# Substitutions in a minibinder against hydroxymethylglutaryl-CoA lyase

This site on hydroxymethylglutaryl-CoA lyase from Digenea posed a mixed chemical problem: a strand offering backbone hydrogen bonds lay between charged side chains and a largely nonpolar surface of helices and loops. A 90-residue minibinder had to accommodate all three.

Target sequence: MVPNTQGLMNALEVKPDEVAVFTAASEIFAQKNINCSIDESLRRFTEVLRISKAKGVPVRGYISCVLGCPYEGSVSPDAVARVAELLWNQGCYEISLGDTIGKGTPESMNRLLTVLLSRGGACPREAIAVHCHDTGGNALANIDVALDSHGVRVIDSAIGGLGGCPYAGPGAPGNVATEAVVRYVRDKGYGLPTGLNLEQLITVSFAFDRPVFLVP

Starting binder: GLKLRINYPGFELVIDFPDVKDGKRTIKVKATLYPNDPSYSKKNPKVPISKVRKALRSLFKKLAEKSGGEVEITETKKKMTINLVIEIVN

Predicted starting complex, target first:
């Protein structure tokens, strides 16, 4: 996460393939988690994006609380769309829409993406990613709406959605992003080469929390 | 095509699946480890970074062998990058 130009300069020392900027669709969430208003965060990112572009490093934007906030409750799809369009127009190559607390439903995801993608010319479908948490039990359904109804083709997952992994044991909650991707790949006819174990490949990311998953 | 991104402090994994209608399809897997990321060191003190590097190298070389794909591994003190490319022909 790169909050400002000093954070960018520190991150660039490791020659990253990309850098990330984080904001929210809710003012109280932004104040509590990034210590500034949404608009101040966007102003800070202008210089970050300018410097990163000059150094040839892509910037990915992240928006928290797009389907609800623990402090403010409902979040307007238009507010999300405004933030997403500003990040895109500033030069982010991809925008991740985070249902941070897992309050999203198929209906709210549909409403959000309908508003975002209907605003014309601002943020293309190909640049949109969804990051769904399964707190309310709707993550898979919400991902399906994004993929099937809106043509979104980028799915984010984070460590913390562990469970249902082949190596996590029976009864563990599934990694919803992994399960949705595997189902989508099969249902849409994407061929998998002989020897590619998609579940093992995806579980490699869990090595940092559960090293036993690196013993294939 | 479909893209799955998995992020973890100090580690990134991206799987890119091209569209099925291209006739010739390439699956790209990129893993990046930042060994000196402060977040990693604080969260995983029990697993030395050298063991993580070795496990990732071994896993991706085995995946390339089994899939018929090609793997490229680039390592420095600050960054380990693994690119696995697998071609599928319909």

All structures and outcomes here were computed predictions, unverified by experiment. Each variant was made from the template, meaning the best design at that point. Target residues are labelled as such, and all others belong to the binder.

## 1. Positions 7 and 66

N to V at position 7, with K to T at position 66, seemed to hurt predicted binding. In the first strand, N7 had hydrogen-bonded to target Y62 and paired with the backbone of target S157; valine kept neither bond. In the helix, threonine only grazed target G195, where lysine had rested. The lost bonds were a plausible cause, though the two substitutions were not separated.

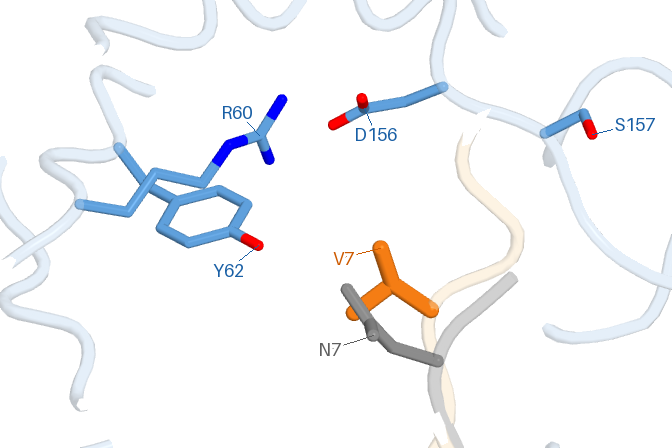
N to V at position 7 near target Y62 and S157, with the old side chain gray, the new one orange and target residues blue. The close-ups each come from a single predicted structure, whose polar contacts are dashed; the text goes by what most predictions agree on, which may be fewer bonds.

## 2. Positions 5 and 67

R to K at position 5, with S to H at position 67, was placed level with the template by the prediction. Lysine preserved the first strand's backbone pairing and remained near positively charged target R60. It exchanged a salt bridge to target E18 for one to target E94 and bonded to target Y93, while K3 lost its own bridge to target E94. These trades may have cancelled. Helix position 67 stayed marginal, and the template was retained.

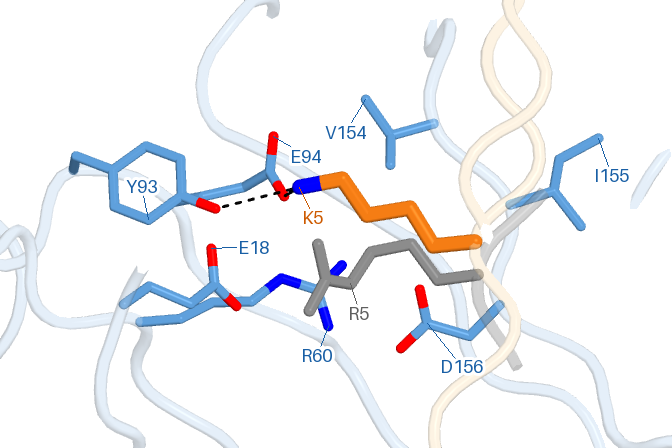
R to K at position 5, with target E18, R60, Y93 and E94.

## 3. Positions 1 and 30

Incorporating G to P at position 1 and K to M at position 30 was predicted to reduce affinity. The terminal residue hardly met the target in either form. In the third strand, neutral methionine gave up the salt bridge from K30 to target D17, which was the likelier cost.

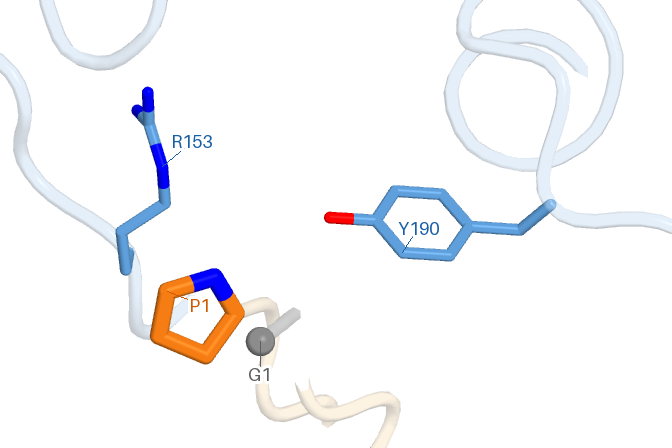
G to P at position 1, with target R153 and Y190.

## 4. Positions 4 and 66

L to V at position 4, with K to F at position 66, was flagged as probably indistinguishable from the template in modelled binding. The smaller strand residue still reached target V181 but no longer target I155, and phenylalanine only brushed target T194 and G195. Some loss of packing appeared tolerable here. Neither substitution was kept.

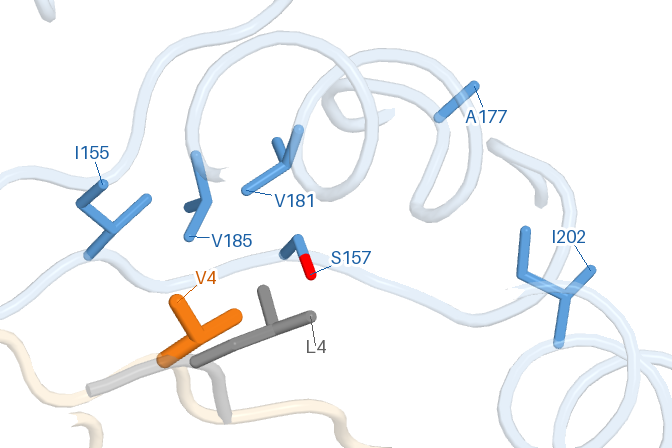
L to V at position 4, with target I155, V181 and V185.

## 5. Positions 6 and 60

I to W at position 6, with F to M at position 60, seemed not to matter for predicted binding. Isoleucine had touched target I202; tryptophan instead spread from the first strand across target S157, A158, T178 and V182, hydrogen-bonding to the threonine. In the helix, methionine lost the contact with target L201. A gain may have offset a loss, and the template stood.

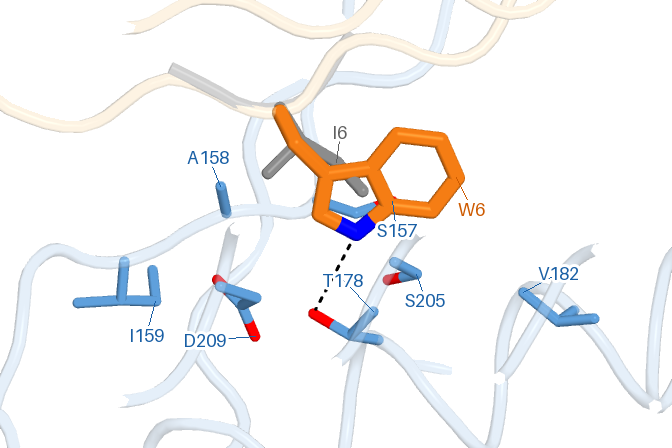
I to W at position 6, with target S157, A158, T178 and V182.

## 6. Positions 5 and 8

R to H at position 5, with Y to N at position 8, ranked above the template in the prediction. Histidine kept the backbone pairing and hydrogen-bonded to target E18 in place of the salt bridge. Being mostly neutral, it probably eased repulsion from target R60.

Farther along the strand, tyrosine had lain against target I159 and D209. Asparagine fitted against target A158, I159 and L162 and bonded to the backbone of target I159. Either substitution could have supplied the gain, and both entered the template.

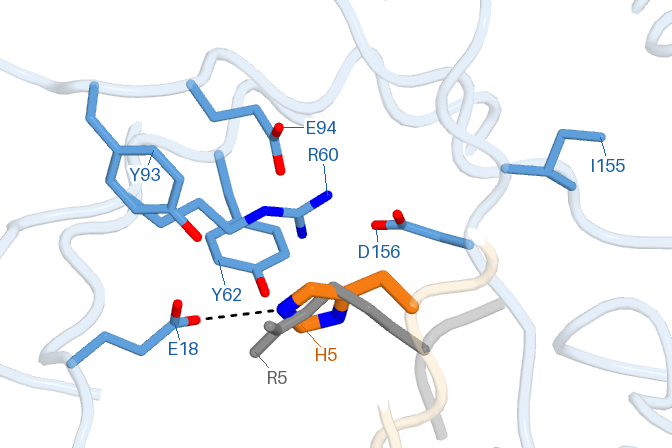
R to H at position 5, with target E18, R60 and I155.

## 7. Positions 2 and 55

Introducing L to F at position 2 and A to S at position 55 was predicted to reduce affinity sharply. At the start of the first strand, phenylalanine kept most of leucine's partners but exchanged target Y190 for target L147. The binder shifted, and F17 came away from target Y190 and G191. Helix position 55 had no lasting contact either way, so a poor fit of the larger ring seemed the likelier explanation.

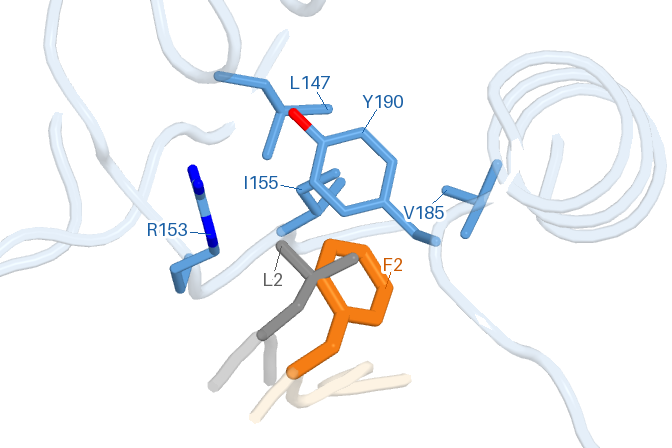
L to F at position 2, with target L147, I155, V185 and Y190.

## 8. Positions 2 and 59

L to E at position 2, with L to N at position 59, was flagged as probably far looser than the template in computed binding. Glutamate formed a salt bridge with target R153 but abandoned target I155, V185 and Y190. In the helix, asparagine retained target L201, left target Q200 and bonded to target S205. The binder moved, and the backbone bond to target R153 passed from K3 to H5. This suggested that the strand had slipped without its nonpolar anchor.

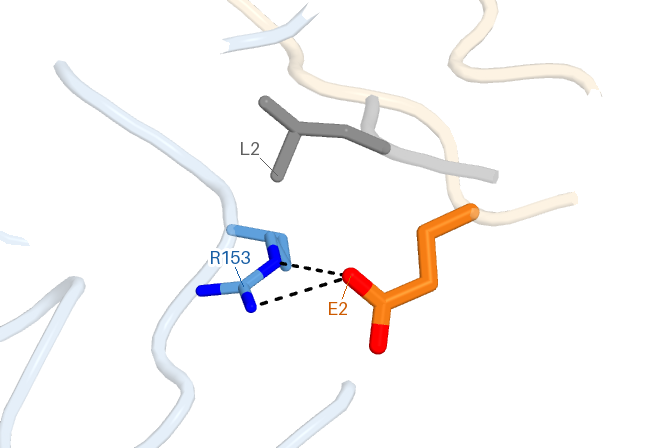
L to E at position 2 beside target R153, with the old binder superimposed on the new pose.

## 9. Positions 18 and 36

P to L at position 18, with N to D at position 36, seemed to help predicted binding. Proline had only skimmed target Y190, and L18, N36 and D36 made no persistent contact, so these loop positions offered no direct explanation. Elsewhere, I6 gained target A158, F11 gained target L201, and N7 bonded to target Y62. Both substitutions were carried forward.

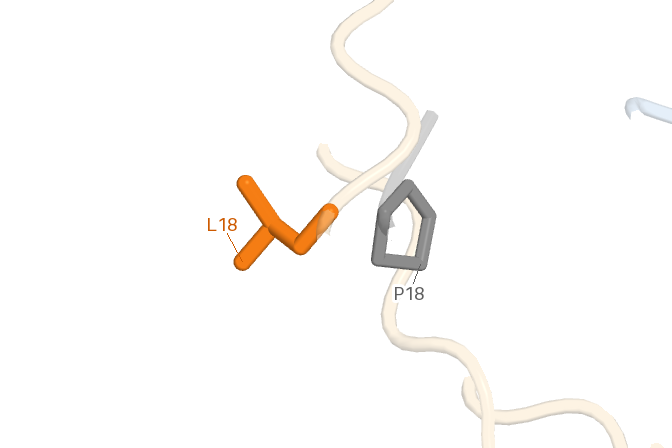
P to L at position 18, with no target residue near enough to draw.

## 10. Positions 5 and 88

The prediction put H to R at position 5, with I to W at position 88, below the template. Arginine recovered its salt bridge to target E18 but again brought positive charge beside target R60. In the fifth strand, tryptophan added target L192 to the existing contact with target P193. Renewed repulsion would agree with variant 6, although the bulky tryptophan could also have contributed.

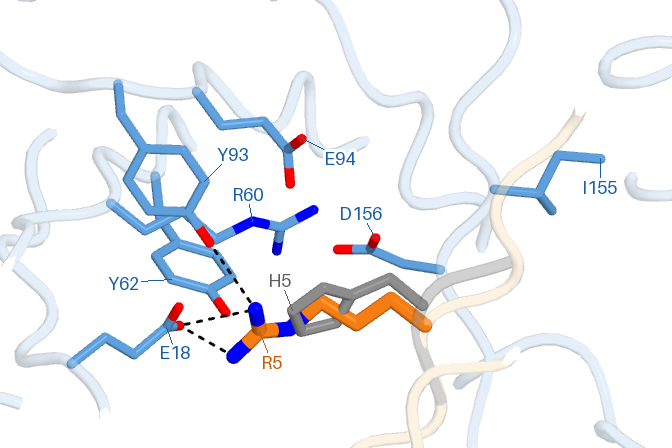
H to R at position 5, with target E18, R60, Y93 and D156.

## 11. Positions 8 and 39

Incorporating N to T at position 8 and S to Y at position 39 was expected to lower affinity. Threonine lost asparagine's hydrogen bonds to target S205 and the backbone of target I159. In the loop, S39 had touched target F208 and paired with the backbone of target D209 and R210, whereas tyrosine engaged only target D209. Either loss of hydrogen bonding could have accounted for the decline.

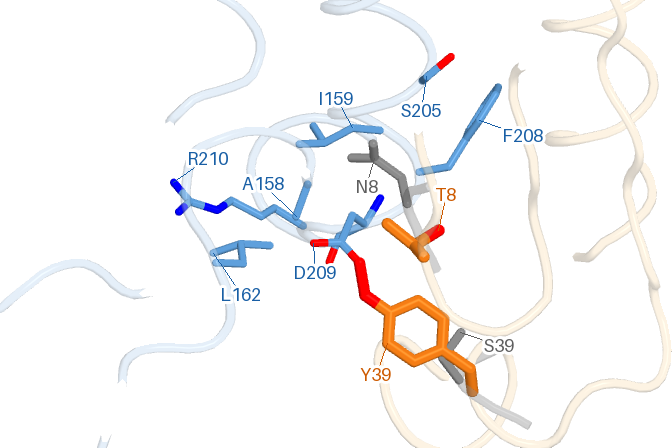
S to Y at position 39 and N to T at position 8, with target I159, S205, F208, D209 and R210.

## 12. Positions 17 and 49

F to M at position 17, with I to F at position 49, appeared to weaken modelled binding. The second-strand ring had covered target Y190, G191 and L192, while methionine reached only the last. In the helix, phenylalanine lost isoleucine's contact with target F208. Both replacements were nonpolar, suggesting that shape mattered too.

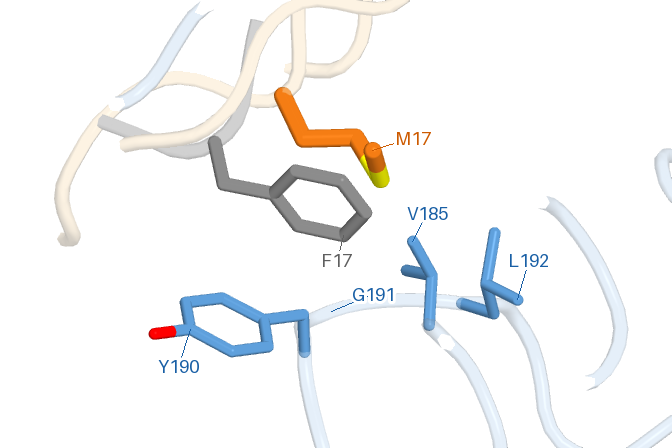
F to M at position 17, with target Y190, G191 and L192.

## 13. Positions 37 and 47

D to L at position 37, with V to L at position 47, fell below the template in the prediction. These loop residues had rested against target F208 and A207, respectively, and the leucines made only glancing contacts. Added nonpolar bulk apparently did not replace the original fit.

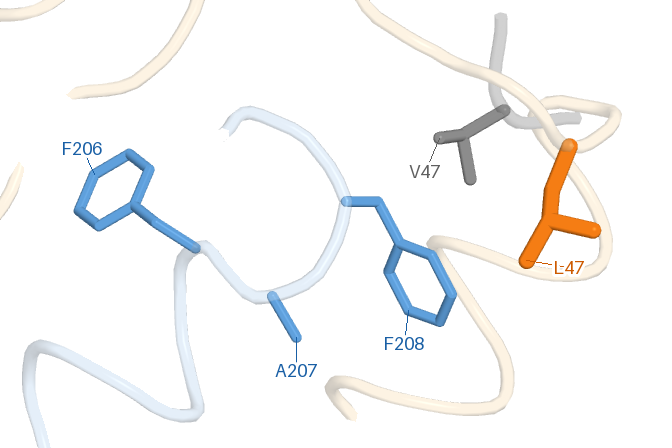
V to L at position 47, with target F206, A207 and F208.

## 14. Positions 15 and 63

I to T at position 15, with L to K at position 63, was predicted to cut affinity greatly. In the second strand, threonine lost isoleucine's packing against target L192. In the helix, lysine left target L196 for target T194 and G195, hydrogen-bonding to the former. The new bonds apparently could not repay the loss of nonpolar contact.

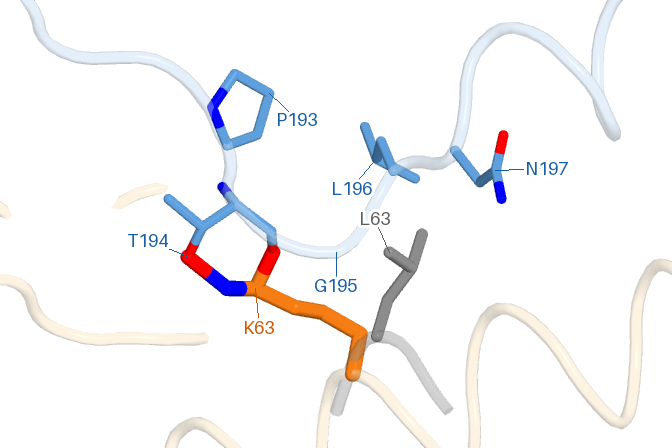
L to K at position 63, with target T194, G195 and L196.

## 15. Positions 30 and 88

K to Y at position 30, with I to V at position 88, was flagged as probably looser than the template in predicted binding. Tyrosine lost the salt bridge to target D17, valine fell short of target P193, and the binder shifted. As in variant 3, removing K30 accompanied a decline, though neither variant isolated it.

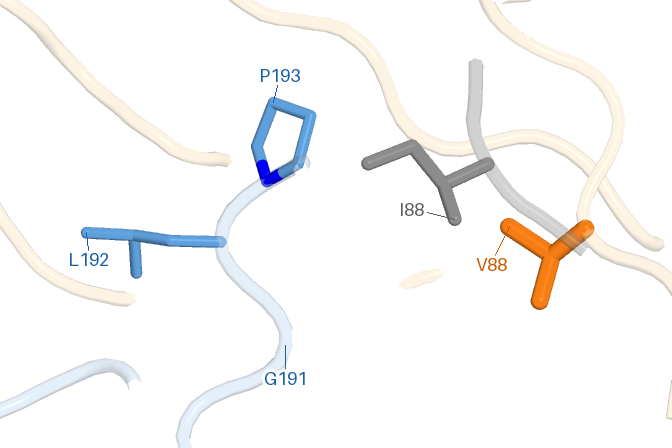
I to V at position 88, with target G191, L192 and P193.

## The resulting design

Variant 9 was the best overall, ranking far above the start with a confidently predicted interface. It carried R to H at position 5, Y to N at position 8, P to L at position 18 and N to D at position 36.

Final binder: GLKLHINNPGFELVIDFLDVKDGKRTIKVKATLYPDDPSYSKKNPKVPISKVRKALRSLFKKLAEKSGGEVEITETKKKMTINLVIEIVN

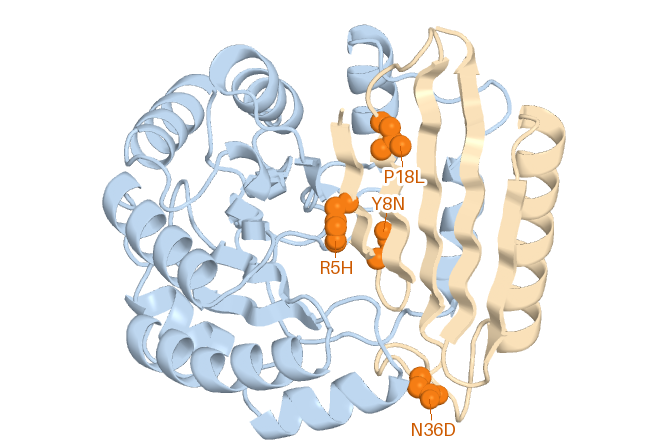
The final complex, with the target pale blue, the binder pale orange and side chains differing from the start as orange spheres.

## What the predictions favored

Because substitutions came in pairs, preferences at single positions remained inferences. The predictions favored a first strand paired with the backbone of target R153, I155 and S157 and anchored by leucine at position 2. Along it, they preferred histidine at 5, near target E18 and R60, and hydrogen-bonding asparagines at 7 and 8. Positions 4 and 6 appeared to tolerate nonpolar residues of other sizes.

Around that strand, the favored design placed nonpolar I15, F17, L63 and I88 against the target loop from Y190 to L196, and positive K30 against target D17. Compact D37, S39, V47 and I49 fitted around target A207 to R210. L18 and D36 were favored as a pair, for no clear reason.

The predictions argued against a ring or a negative charge at position 2, arginine at 5, losing the charge at 30, and extra bulk around target F208. Among the largest setbacks were variants that traded nonpolar packing for polar contacts, at positions 2 and 59 or 15 and 63, even though new salt bridges or hydrogen bonds formed.